Researcher: An arginine sits on an exposed strand of the target, Metacaspase-9-like from Gossypium hirsutum, close to a hydrophobic patch. The binder is a nanobody, numbered sequentially rather than by an antibody scheme.

The target sequence, possibly a single domain, is: MATECKKRAVLVGCNYPNTINELSGCVNDVKAMREMIVSRFGFDSENVELLTDEPESTYKPTRANIMAELKKMVVAAKEGDVLLFHFSGHGIVHRIDPHQPPNEGEAIVPCDLNPIFDVDLGQLIQQLPSGSSFTMISDSCHSGGLIDKSKEQIGPHSTLKGYSTTC

The starting nanobody is: EVQLVESGGGLVQPGGSLRLSCTTSTSDFIFYQFGWYRQAPGKQRELVASIDLPDSTNYADSMKGRFTISRDNARNTVFLEMNNLTTEDTAVYYCNARSILRSSDGDDYWGQGTQVTVSS

How do they meet?

Modeller: All structures and binding changes here are computed predictions, not observations. That arginine is target R95. The binder's CDR1 covers the patch around target I92, V109, L113 and P115, while CDR2 rests against H94 and F117. CDR3 forms backbone hydrogen bonds with the target strand at G91 and V93.

Researcher: What happens with I30V and Q33E, both in CDR1?

Modeller: The design ranks better and becomes the current lead. The smaller V30 keeps target L113 and P115, trading I92 for V109. Q33 only grazes target R95, whereas E33 forms a salt bridge with it. Either substitution could outweigh the hydrogen bond lost between binder D52 and target H94.

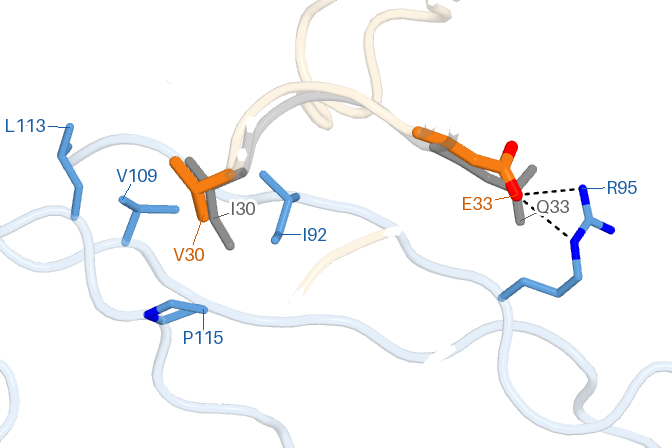
I30V and Q33E near target R95, V109, L113 and P115, with old side chains gray, new ones orange and target residues blue. Dashes in these pictures mark polar contacts in a single prediction; the text goes by what most predictions agree on, which may be fewer bonds.

Researcher: How about V30L with P54K in CDR2?

Modeller: That gives a large predicted loss. L30 holds only target L113, giving up V109 and P115, while K54 lies against target F117 as the proline does. The patch may prefer a side chain branched near the backbone, like valine or isoleucine, though the lysine could contribute.

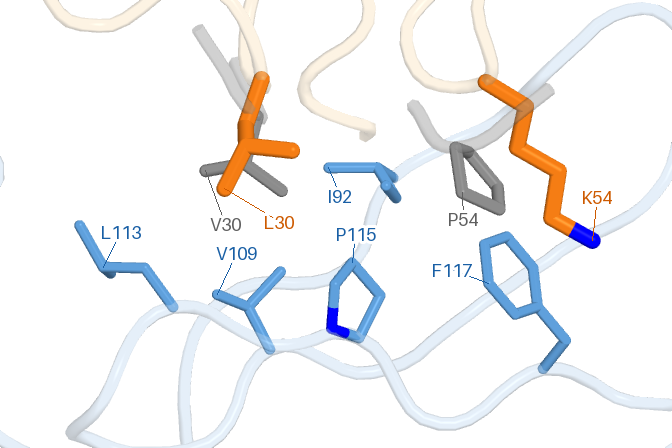
V30L and P54K with target V109, L113, P115 and F117.

Researcher: And F31R in CDR1 with S56Y in CDR2?

Modeller: They are predicted to be severely damaging, leaving no reliable binding arrangement. In the current lead, F31 nestles among target N21, H90, I92, V109 and L113, while S56 only brushes H94 and R95. Putting a charge into that largely nonpolar pocket is the likelier cause.

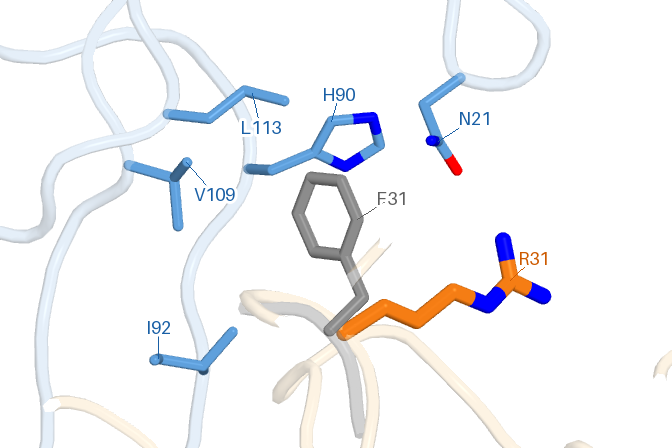
F31R, overlaid on the earlier design's pose, among target H90, I92, V109 and L113.

Researcher: What do D28E in CDR1 and R102K in CDR3 do?

Modeller: They bring a predicted gain and are carried forward. D28 hydrogen-bonds to target N21. The longer E28 keeps that bond, reaches the backbone of I20 and N21, and lies against T19, I20 and L113. K102 preserves the arginine's backbone bond to target G91 and salt bridge to E106, adding packing on I92 and E106. Binder D52 and S56 also gain hydrogen bonds to target R95, so the credit cannot be assigned.

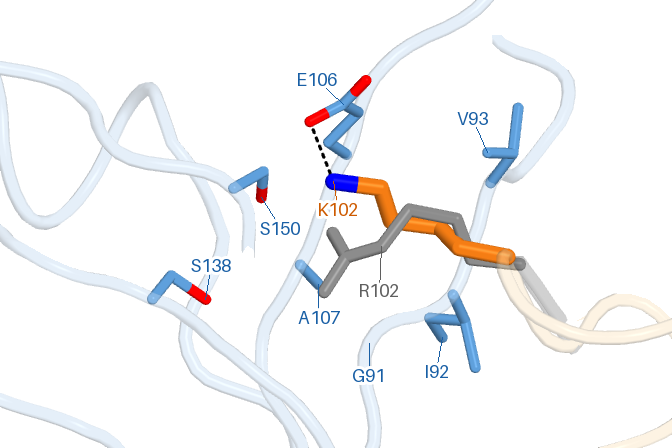
R102K beside target G91, I92, V93 and E106.

Researcher: What about Y32L in CDR1 with P54M?

Modeller: The design ranks far worse, and its placement is uncertain. In the current lead, Y32 only skims target I20 and N21, and P54 rests on H94 and F117. The tyrosine's light contact hardly explains such a drop; either residue may help shape its loop.

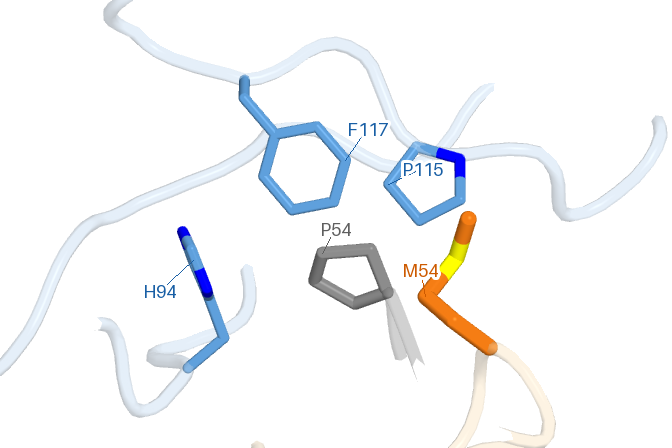
P54M near target H94, P115 and F117.

Researcher: Suppose S56Y is paired with S103T in CDR3?

Modeller: The pair is predicted to be tolerated, leaving the current lead in place. Y56 exchanges the serine's hydrogen bonds to target R95 for packing against D97 and P98. Binder position 103 stays marginal, near target S140. This adds to the suspicion that F31R causes the earlier loss with S56Y.

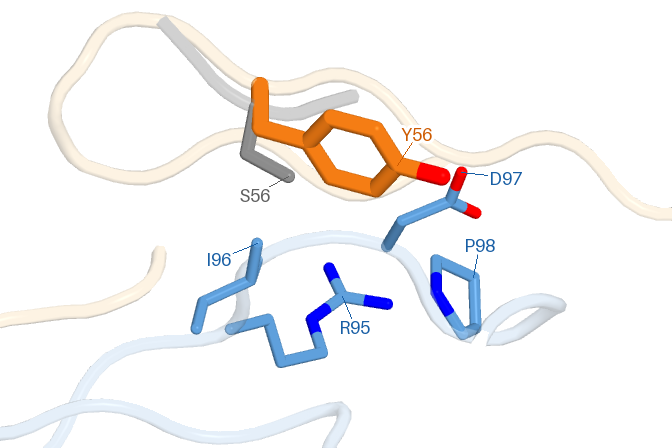
S56Y alongside target R95, D97 and P98.

Researcher: How does Y32F fare with S50G in CDR2?

Modeller: It ranks worse. The old residues make only faint contacts, Y32 with target I20 and N21 and S50 with R95, and the new ones make none that persist. Binder E28 loses its bond to the target N21 backbone, S56 loses a bond to R95, and binder R98 approaches that like charge. The effect may therefore be indirect.

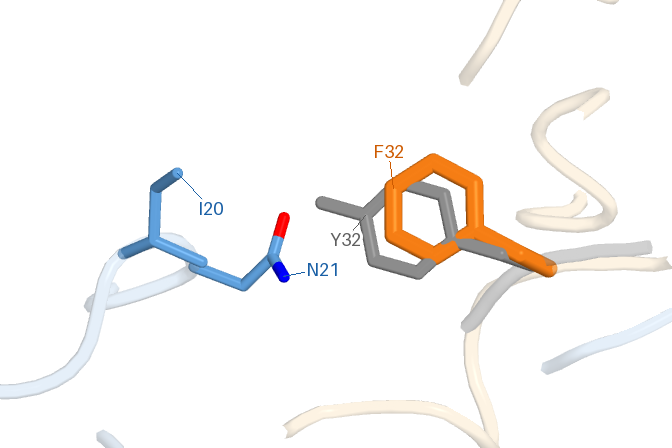
Y32F next to target I20 and N21.

Researcher: What comes of V30T with K102Y?

Modeller: The predicted loss is large. T30 is shaped like valine but polar, and it lets go of target V109, L113 and P115. Y102 retains the backbone bond to target G91 and touches K149, but cannot form the salt bridge with E106. Binder E28 also loses its bonds to the target backbone. Both substitutions plausibly hurt.

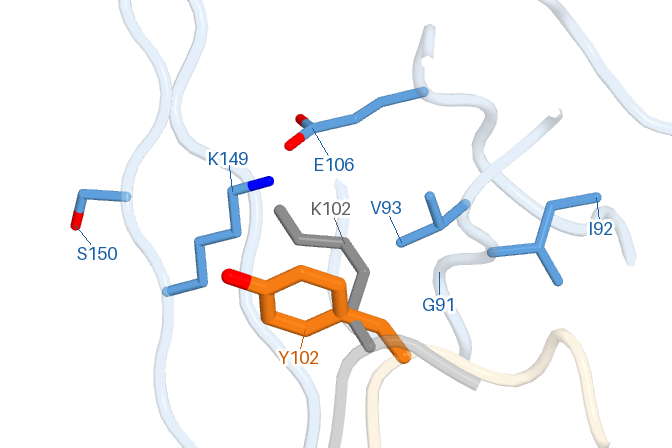
K102Y with target G91, V93, E106 and K149.

Researcher: And E28Y together with S50N?

Modeller: That is predicted to be damaging. Y28 still covers target T19, I20 and L113, but lacks the glutamate's hydrogen bonds to I20 and N21. N50, like the serine, scarcely reaches target R95. Packing alone seems a poor replacement for a carboxylate that accepts hydrogen bonds from this target loop.

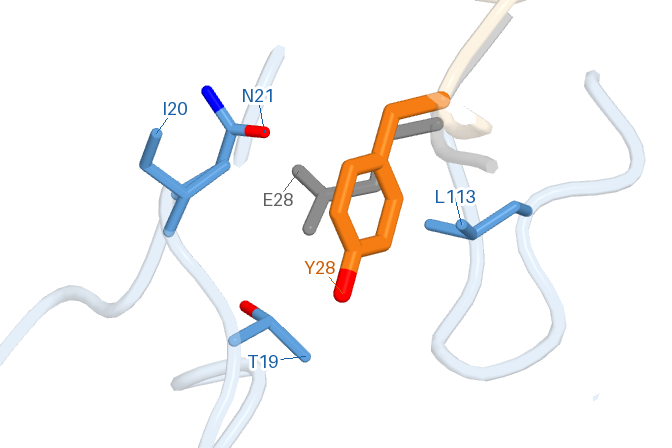
E28Y against target T19, I20, N21 and L113.

Researcher: What about I51Q in CDR2 and L101W in CDR3?

Modeller: The design ranks far worse, with no trustworthy fit to the target. In the current lead, L101 sits against target H90 and I51 hardly meets R95. Tryptophan may be too bulky there, or a polar glutamine may unsettle the nanobody's own packing.

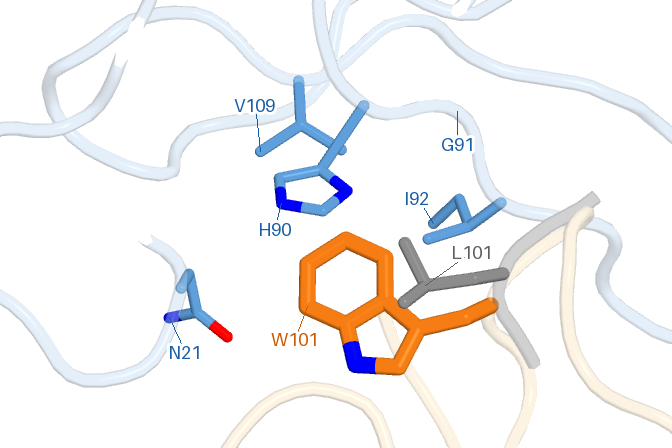
L101W near target N21, H90 and I92.

Researcher: How do S56G and L101F compare?

Modeller: They give a large predicted loss, again without a dependable arrangement. Glycine removes the hydroxyl with which S56 bonds to the target R95 backbone, and phenylalanine replaces the leucine against H90. Since tyrosine is tolerated at 56, I suspect the aromatic ring at 101, although glycine could also loosen CDR2.

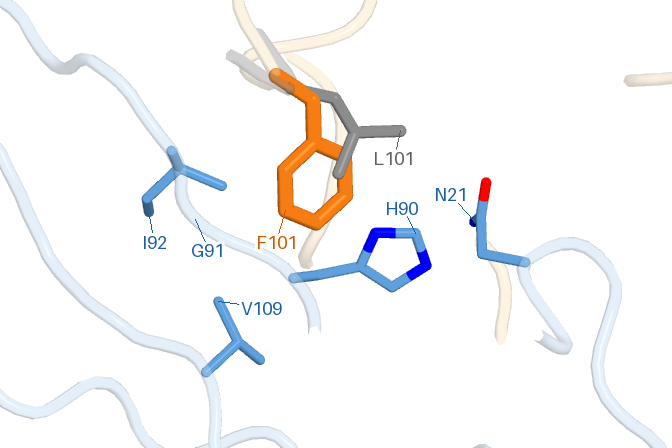
L101F, overlaid on the earlier design's pose, near target N21, H90 and I92.

Researcher: What happens with E33R and L101I?

Modeller: Together they are predicted to be advantageous, and this becomes the current lead. I101 keeps target H90 and adds N21. R33 gives up the salt bridge with target R95 and packs against it despite their like charges. Meanwhile binder D52 takes over that salt bridge, and Y32 gains a hydrogen bond to target N21. These rearrangements may offset the repulsion, so R33 itself is not necessarily helpful.

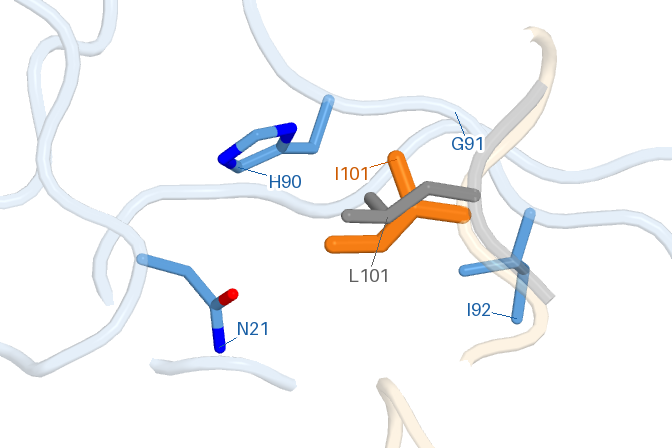
L101I beside target N21, H90 and I92.

Researcher: And Y32N with S103D?

Modeller: The design ranks far worse and has no well-defined position on the target. Y32 in the current lead hydrogen-bonds to target N21, which the shorter asparagine may not reach. S103 has no lasting target contact, so the contacts say little about the added negative charge.

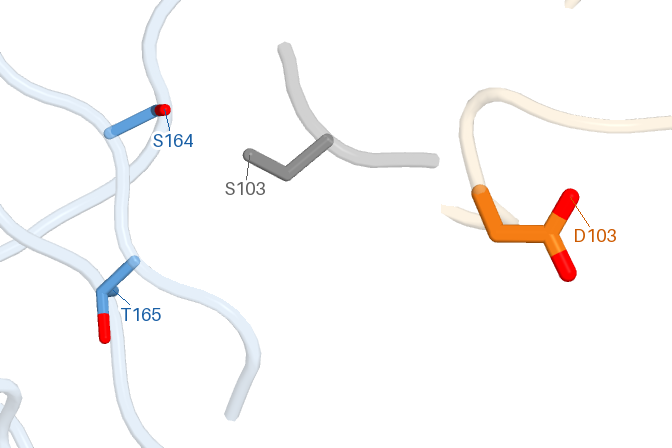
S103D, overlaid on the earlier design's pose, near target S164 and T165.

Researcher: What about L53I and P54R, both in CDR2?

Modeller: The ranking is essentially unchanged, so neither is kept. I53 covers target H94 and F117 just as leucine does. R54 reaches target F117, where P54 now has no stable contact, but binder R33 stops packing on R95. This edge appears fairly accommodating.

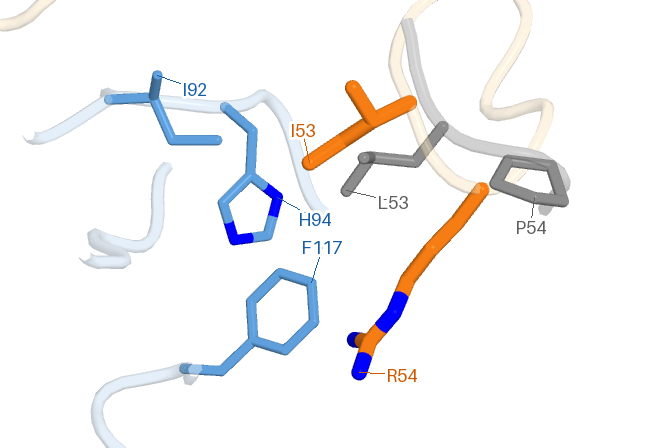
L53I and P54R with target I92, H94 and F117.

Researcher: And P54R with F29L in CDR1?

Modeller: That is predicted to be tolerated, and the current lead stands. Neither residue at binder position 29 consistently touches the target, and R54 again meets target F117. Binder L53 and K102 gain packing on target I92, while D52 loses its salt bridge with R95, perhaps canceling any benefit.

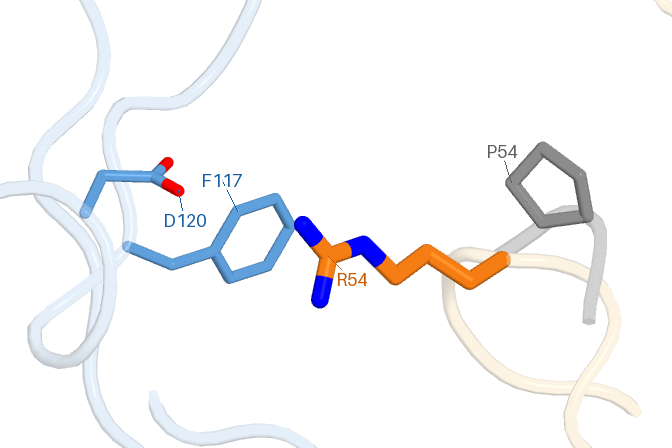
P54R near target F117 and D120.

Researcher: How does Y32F do with K102R?

Modeller: It brings a predicted loss. F32 touches target I20 but has no hydroxyl to bond with N21. R102 keeps the G91 backbone bond and E106 salt bridge, and adds a bridge to target E152, yet binder E28 loses its bond to the N21 backbone. Both designs containing Y32F lose that bond and rank worse, suggesting that the tyrosine supports CDR1, although neither isolates it.

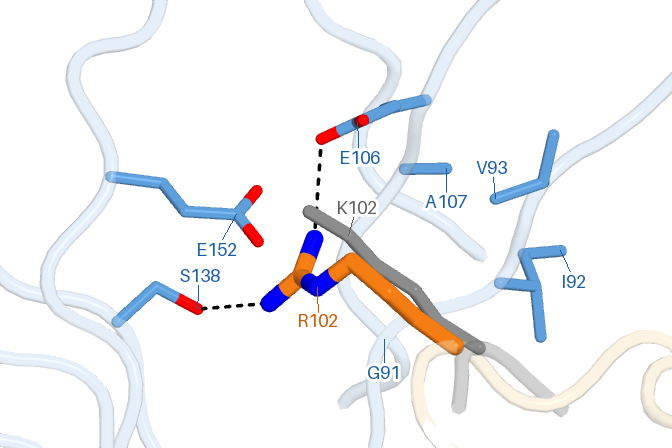
K102R with target G91, V93, E106 and E152.

Researcher: Which design is best overall?

Modeller: The one carrying D28E, I30V, Q33R, L101I and R102K relative to the start. It ranks far better than the starting nanobody, and its interface is predicted with confidence.

Its sequence is: EVQLVESGGGLVQPGGSLRLSCTTSTSEFVFYRFGWYRQAPGKQRELVASIDLPDSTNYADSMKGRFTISRDNARNTVFLEMNNLTTEDTAVYYCNARSIIKSSDGDDYWGQGTQVTVSS

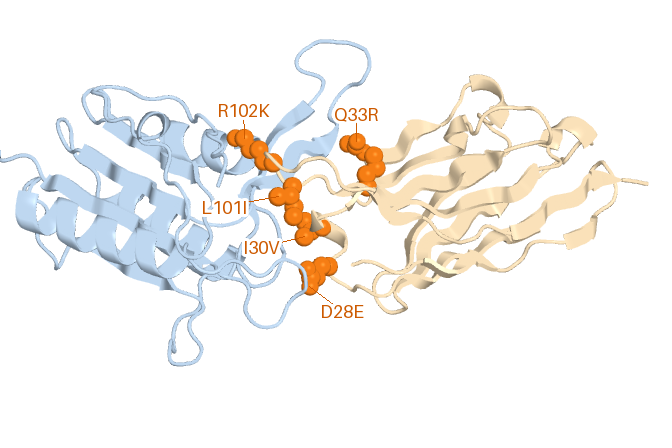
The final complex, with the target pale blue, the binder pale orange and side chains that differ from the start as orange spheres.

Researcher: What does this target want from a binder?

Modeller: The substitutions come in pairs, so individual preferences are inferences. In CDR1, the predictions favor glutamate at 28 to hydrogen-bond with the target loop at I20 and N21, and a compact hydrophobic valine at 30 against V109, L113 and P115. They favor keeping F31 in the pocket by H90 and I92, and Y32 with its hydroxyl toward N21.

In CDR3, they favor backbone pairing from binder I100 and K102 to target V93 and G91, a branched aliphatic residue at 101, and a positive side chain at 102 for target E106. In CDR2, leucine or isoleucine at 53 suits target H94 and F117. Target R95 finds an acidic partner at binder 33 or 52, with S50 and S56 adding hydrogen bonds in the best design.

The predictions argue against leucine or threonine at binder position 30, a charge at 31, replacing the tyrosine at 32, and aromatic rings at 28, 101 or 102.